The target is a transcriptional regulator of the MarR family from Kineococcus. Its site is a largely helical, hydrophobic surface with a few charged side chains and an adjoining loop.

Target sequence: MTTAPETAPTARPGAAELPGARSEADVIAVDPVTGSELGRLTLQAGLKVISVLDAAAGEVGLLASDLRALYLLQVVGSQNAGELAKRMFVPQSCVTLIADRLQKRDLLSRARDPRDGRRVVLTITAEGRGVLEAAAVLVRAELRSFFAPLSAAHAQELAVLLGRVVVPGSGEEHAAPPA

Starting binder, a 65-residue minibinder with three helices: MTRFEKMLEDLKENEPKLYEIIKAFEKGFKEYWKENGDPDDEELYNKLIFKPGSQLMTAYHIANL

In silico complex, binder last:
């Protein structure tokens, strides 16, 4: 039978409104989208954001884990491999490999702890801070490009909706009149 | 506790906004796993969720430098 063709051509309603008692916000949730569908879309968006990080790391000749280590050395400060491994949630052997790779590129240095010469302290270098900043610029630029297909209004709506989902109750609405 | 769970506990205590973002990612990964993974293979699940979770956290932190 021919139900498919006429269904598709006549699905172009004449406008931005759909019949219903709901507001414009209901257009986004016209069908009761299950948590599983929203979960899948969220995962897909997250994977695209992750690809941005991988691309930025590649542009500066690094892996995402290398950038994580440099980030932590910058914001937390100098630390030994065990401390960094704890903060990265990885085995210390992973940090040793990362540190070796970063030291070869002069992005971090190893020095003996002046209080305990048996401990080795990892410190981000000026070159490492420069690479981390270059990666941050690339990530921000790629994220802008990734969301560029959205209009400013849709990007704002998306930001509001995502904010409600990821931080429940933190969106106090700032005098929003919910009632 | 898995590496991912340790990461979540740390975020819950120290960065509640990022915690909620990574929890949303976890929810999406569970749904992906139901359709594409082996529900009986917890070891593979735990191995596969950590890397993208950590990368998402890293992207968030680096974007906000």
């Amino acid at each position: 039978m021919t139900t498919a063709p006429e269904t598709a051509p006549t699905a172009r309603p004449g406008a931005a409104e759909l019949p219903g008692a709901r507001s414009e916000a209901d257009v986004i949730a016209v069908d009761p989208v299950t948590g599983s569908e929203l979960g899948r879309l969220t995962l897909q968006a997250g994977l695209k954001v992750i690809s941005v990080l991988d691309a930025a790391a590649g542009e500066v000749g690094l892996l995402a884990s290398d950038l994580r280590a440099l980030y932590l050395l910058q914001v937390v400060g100098s630390q030994n491999a065990g401390e960094l491994a704890k903060r990265m949630f990885v085995p210390q052997s992973c940090v040793t490999l990362i540190a070796d790779r970063l030291q070869k590129r002069d992005l971090l240095s190893r020095a003996r702890d002046p209080r305990d010469g048996r401990r080795v302290v990892l410190t981000i270098t000026a070159e490492g801070r420069g690479v981390l900043e270059a990666a941050a610029v690339l990530v921000r630029a790629e994220l802008r490009s990734f969301f560029a297909p959205l209009s400013a209004a849709h990007a704002q709506e998306l930001a509001v909706l995502l904010g409600r989902v990821v931080v429940p109750g933190s969106g106090e609405e700032h005098a929003a009149p919910p009632a | 506790m898995t590496r991912f769970e340790k990461m979540l506990e740390d975020l819950k205590e120290n960065e509640p906004k990022l915690y909620e973002i990574i929890k949303a990612f976890e929810k999406g990964f569970k749904e992906y796993w139901k359709e594409n993974g082996d529900p009986d293979d917890e070891e593979l699940y735990n191995k596969l969720i950590f890397k993208p979770g950590s990368q998402l956290m890293t992207a968030y932190h680096i974007a906000n430098l």

All structures here are computed, as is every judgment that a substitution strengthens, weakens or maintains binding.

At the start, binder helix 1 rests on target loop residue F89, helix 2 runs past target L43 and V166, and helix 3 covers a stretch including target I50, L53 and R68. Each variant is made from, and compared with, the working design, meaning the best so far.

Q55→K, in helix 3, ranks far better. The glutamine lies against target I50, L53 and A64 and hydrogen-bonds to D54. Lysine keeps that packing and forms a salt bridge with D54. Its methylene chain suits the nonpolar neighbors while its charged tip complements the carboxylate, which probably explains the gain. K55 enters the working design.

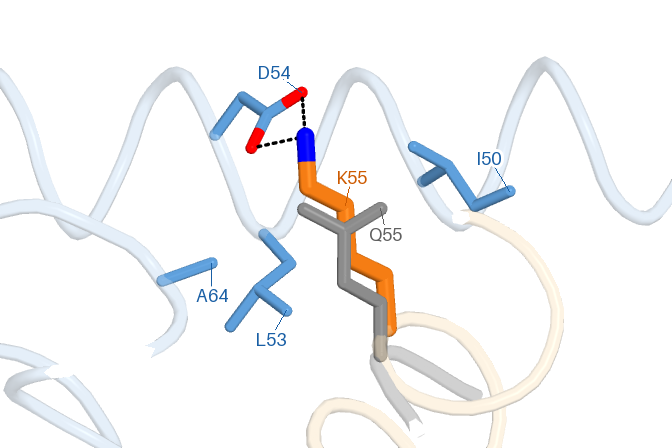
Q55→K beside target I50, L53, D54 and A64, with the old side chain in gray, the new one in orange and target residues in blue. The close-ups each come from a single predicted structure, whose polar contacts are dashed; the description keeps to bonds found in a majority of the models.

With E20→Q + I21→R + M57→N, predicted binding is greatly reduced. Beforehand, binder E20 touches target V166, I21 has no consistent partner, and M57 lies along target R68. The variant cannot be placed reliably, so it offers no new contacts to compare and no single culprit.

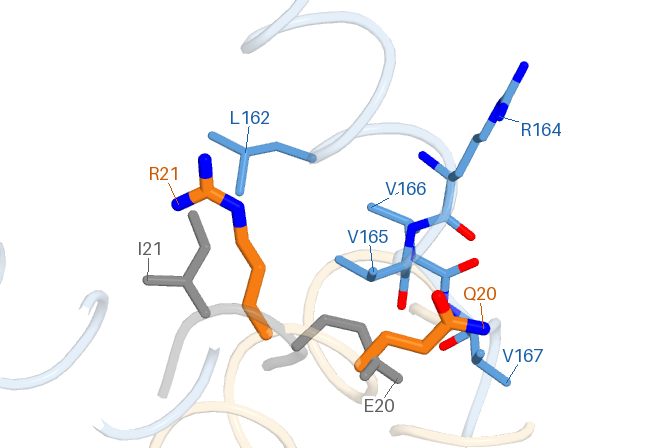
E20→Q and I21→R overlaid on the earlier pose, near target L162 and R164 to V167.

A24→L, in helix 2, comes out far behind in the prediction. The alanine makes no lasting contact with the target, and with leucine the binding mode becomes uncertain. The contacts do not reveal why.

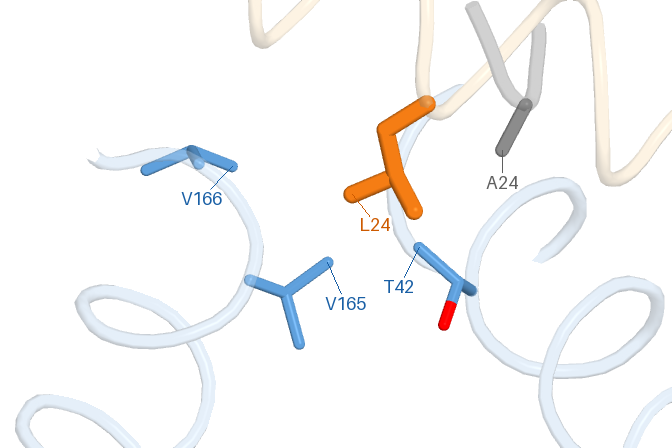
A24→L with target T42, V165 and V166.

G28→F + S54→N + M57→E is far inferior by the score and yields no dependable complex. In the working design, G28 grazes target L43, S54 has no regular partner, and M57 meets target R68. An aromatic ring may not fit where glycine sat, though the other substitutions could equally be responsible.

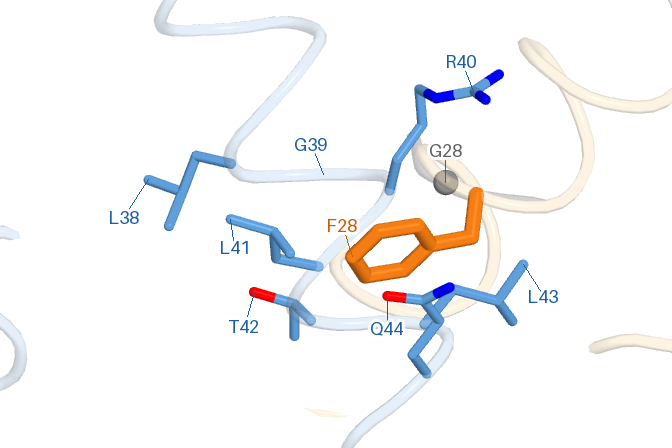
G28→F superposed on the earlier pose, beside target L38 to Q44.

F50→Y, in helix 3, ranks worse. Tyrosine retains the phenylalanine's contact with target F89 and adds a hydrogen bond to the backbone of target M88. However, the binder shifts, separating its L56 from target G46 and its A59 from target L53. The new bond apparently does not repay the lost packing, and F50 stays.

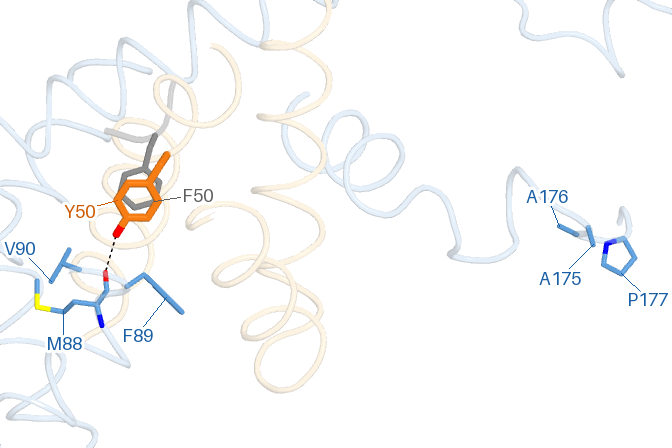
F50→Y at target M88, F89 and V90.

E20→I + F50→G + L65→F is much less likely to bind, by the model, and has no trustworthy pose. Glycine removes the ring that meets target F89, and isoleucine replaces the glutamate beside target V166. Phenylalanine enlarges the terminal leucine, which nestles among target Y71, L132 and A136 and hydrogen-bonds through its backbone to R140. Lost packing and crowding are both plausible causes.

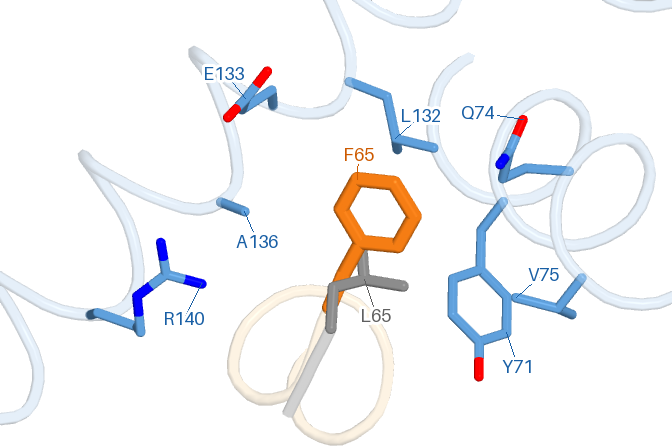
L65→F with target residues including Y71, L132, A136 and R140.

A59→N, in helix 3, ranks far worse. Alanine sits against target L53, whereas the asparagine variant finds no convincing placement. A larger, polar amide is probably hard to accommodate at this close nonpolar contact.

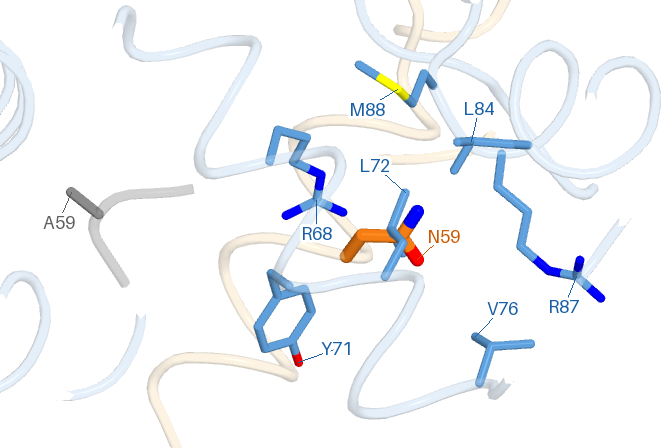
A59→N overlaid on the earlier pose, with target residues including R68, Y71, L72 and M88.

For D10→Y + A24→L + Y32→W, predicted binding is improved. Y10 meets target F89 as the aspartate did, now with an aromatic ring. L24 reaches target T42, L162 and V166, and W32 rests on target L43, which the tyrosine only brushed. The binder repositions, bringing its F25 onto target G46, L47 and I50 while its L65 leaves target A136.

Broader hydrophobic contact is a reasonable explanation, but no one substitution earns the credit. Since A24→L alone fared so poorly, its effect appears to depend on its companions. All three are carried forward.

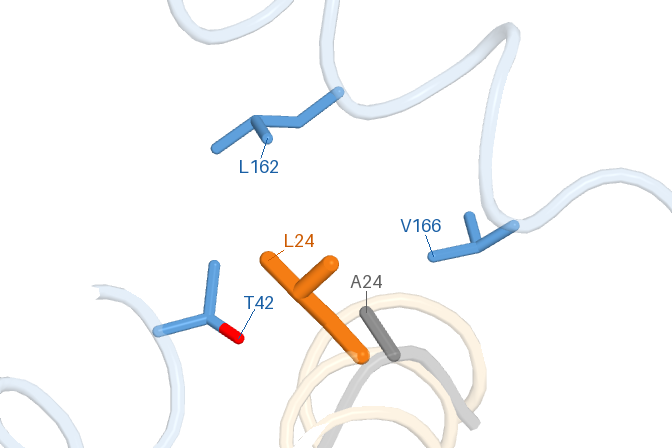
A24→L with target T42, L162 and V166, the old binder superposed on the new pose.

P52→L, in helix 3, is superior by the score. Proline scarcely reaches target I50, while leucine lies against both L47 and I50. The longer aliphatic side chain seems to cover this hydrophobic patch more fully, and L52 joins the working design.

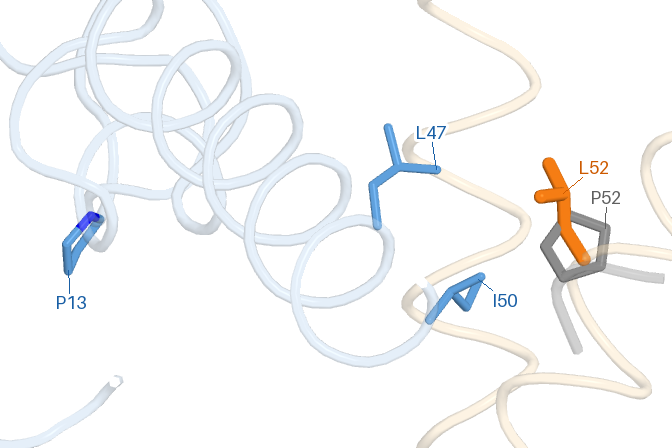
P52→L with target P13, L47 and I50.

E35→Q, in helix 2, leaves predicted binding essentially unchanged. The pose moves, but neither side chain holds a contact with the target, suggesting that this charge now matters little. E35 is retained.

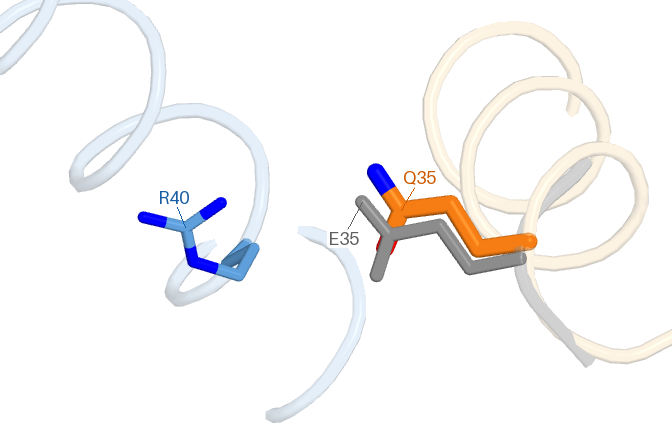
E35→Q near target R40.

E31→F, also in helix 2, ranks about level. The ring makes fuller contact with target S36 than the glutamate does, but a small polar serine presumably offers it little hydrophobic surface. The working design keeps E31.

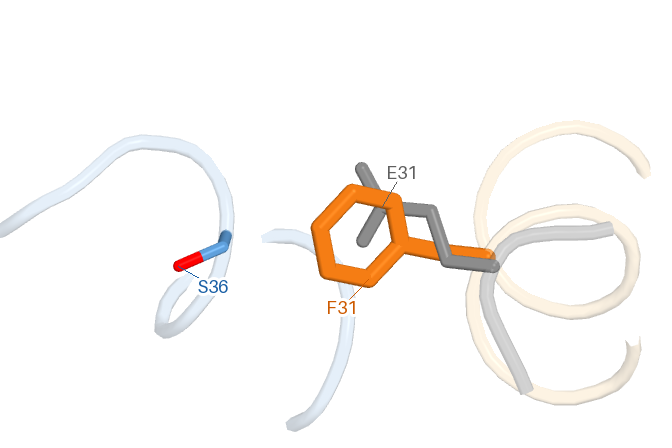
E31→F beside target S36.

L24→T + L52→K + L56→Y comes out behind in the prediction. Threonine only skims target T42, V165 and V166, where leucine sat firmly on T42. K52 still touches target L47 and I50 but brings a charge to a nonpolar patch. Y56 keeps target V49 and I50 and adds G46. The contacts largely survive, so a poorer chemical match at one or more positions may be the cause.

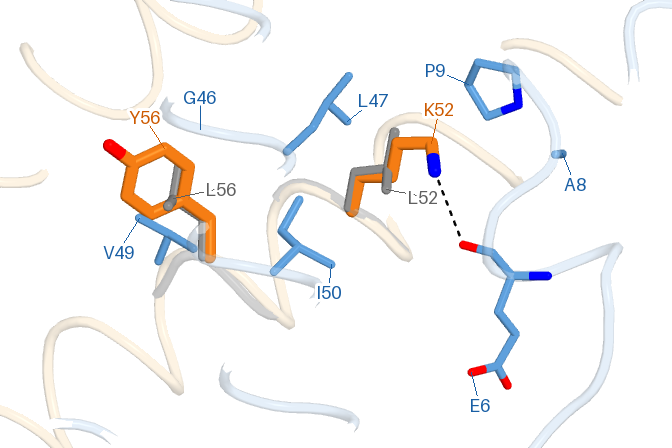
L52→K and L56→Y with target residues including G46, L47, V49 and I50, the old binder superposed on the new pose.

With F25→Q + F29→D + L52→F, the binder is far less likely to bind, by the model, and its position is unresolved. Binder F25 spans target L43, G46, L47 and I50, F29 also meets L43, and L52 covers L47 and I50. Exchanging two rings for polar groups probably undermines this cluster, although the effect of F52 cannot be separated.

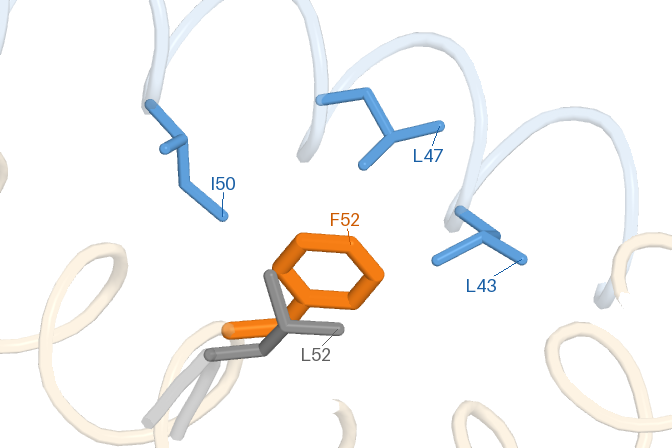
L52→F with target L43, L47 and I50.

K55→L + M57→Q + I62→L is inferior by the score. Q57 adds a hydrogen bond to target R68. L62 keeps target L67, L132 and A136, and gains V139 and a backbone hydrogen bond to R140. L55 still touches target I50 and L53 but gives up A64 and the salt bridge to D54. That loss may outweigh the gains, consistent with the result of Q55→K.

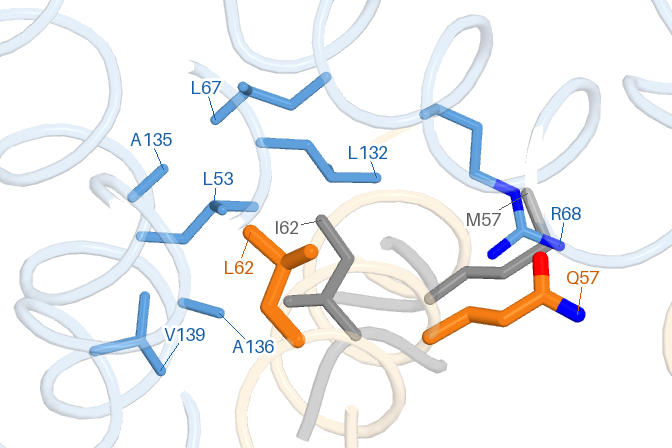
I62→L and M57→Q with target residues including L67, R68, L132, A136 and V139.

For I21→K + A59→S + A63→N, predicted binding falls sharply and no credible pose emerges. Previously, I21 meets target V166, A59 meets L53, and A63 lightly touches V139, R140 and L143. Each substitution brings a polar group toward mostly nonpolar surface, a possible mismatch that echoes A59→N.

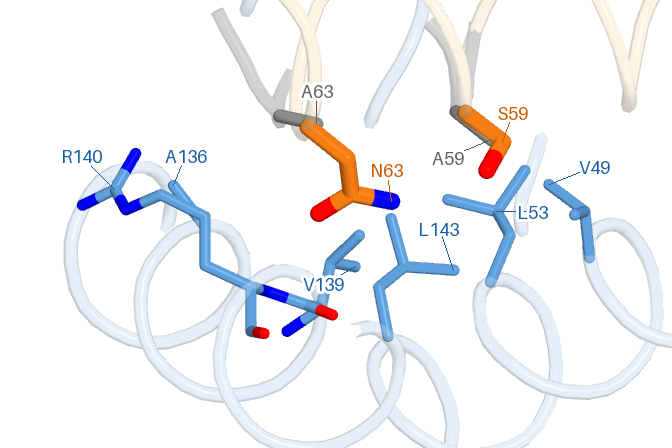
A59→S and A63→N overlaid on the earlier pose, with target V49, L53, A136, V139, R140 and L143.

The best design overall carries D10→Y + A24→L + Y32→W + P52→L + Q55→K. It ranks far better than the start, and its interface is predicted with confidence.

Final sequence: MTRFEKMLEYLKENEPKLYEIIKLFEKGFKEWWKENGDPDDEELYNKLIFKLGSKLMTAYHIANL

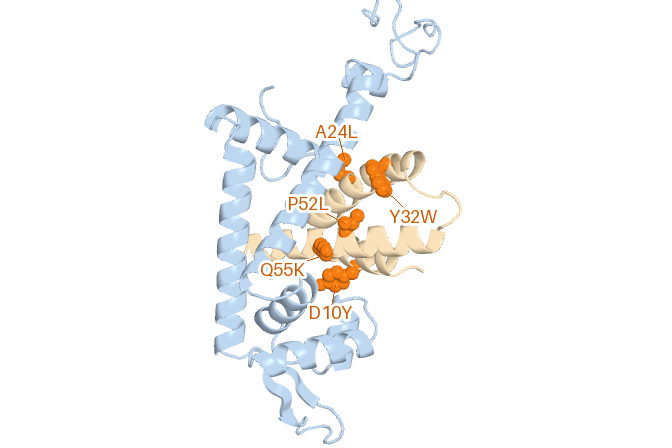
The final complex, with the target in pale blue, the binder in pale orange and the substituted side chains as orange spheres.

The predictions favor broad hydrophobic coverage of this target with one well-placed charge. The clearest preferences are lysine at binder position 55, facing target D54, and leucine at 52, over target L47 and I50. Binder F25, F29, W32 and L56 cover the surface from target L43 to I50, and Y10 and F50 present rings to target F89. Binder I62 and L65 supply aliphatic contact near target L132 and A136. L24 is supported only in company with Y10 and W32.

The model also favors keeping position 59 small and nonpolar and leaving F50 without a hydroxyl. Grouped substitutions argue, less directly, against polar replacements at 21, 25 and 29. The changes tried at 31 and 35 bring no predicted benefit, and extra hydrogen bonds do not appear worth the loss of packing or of the salt bridge.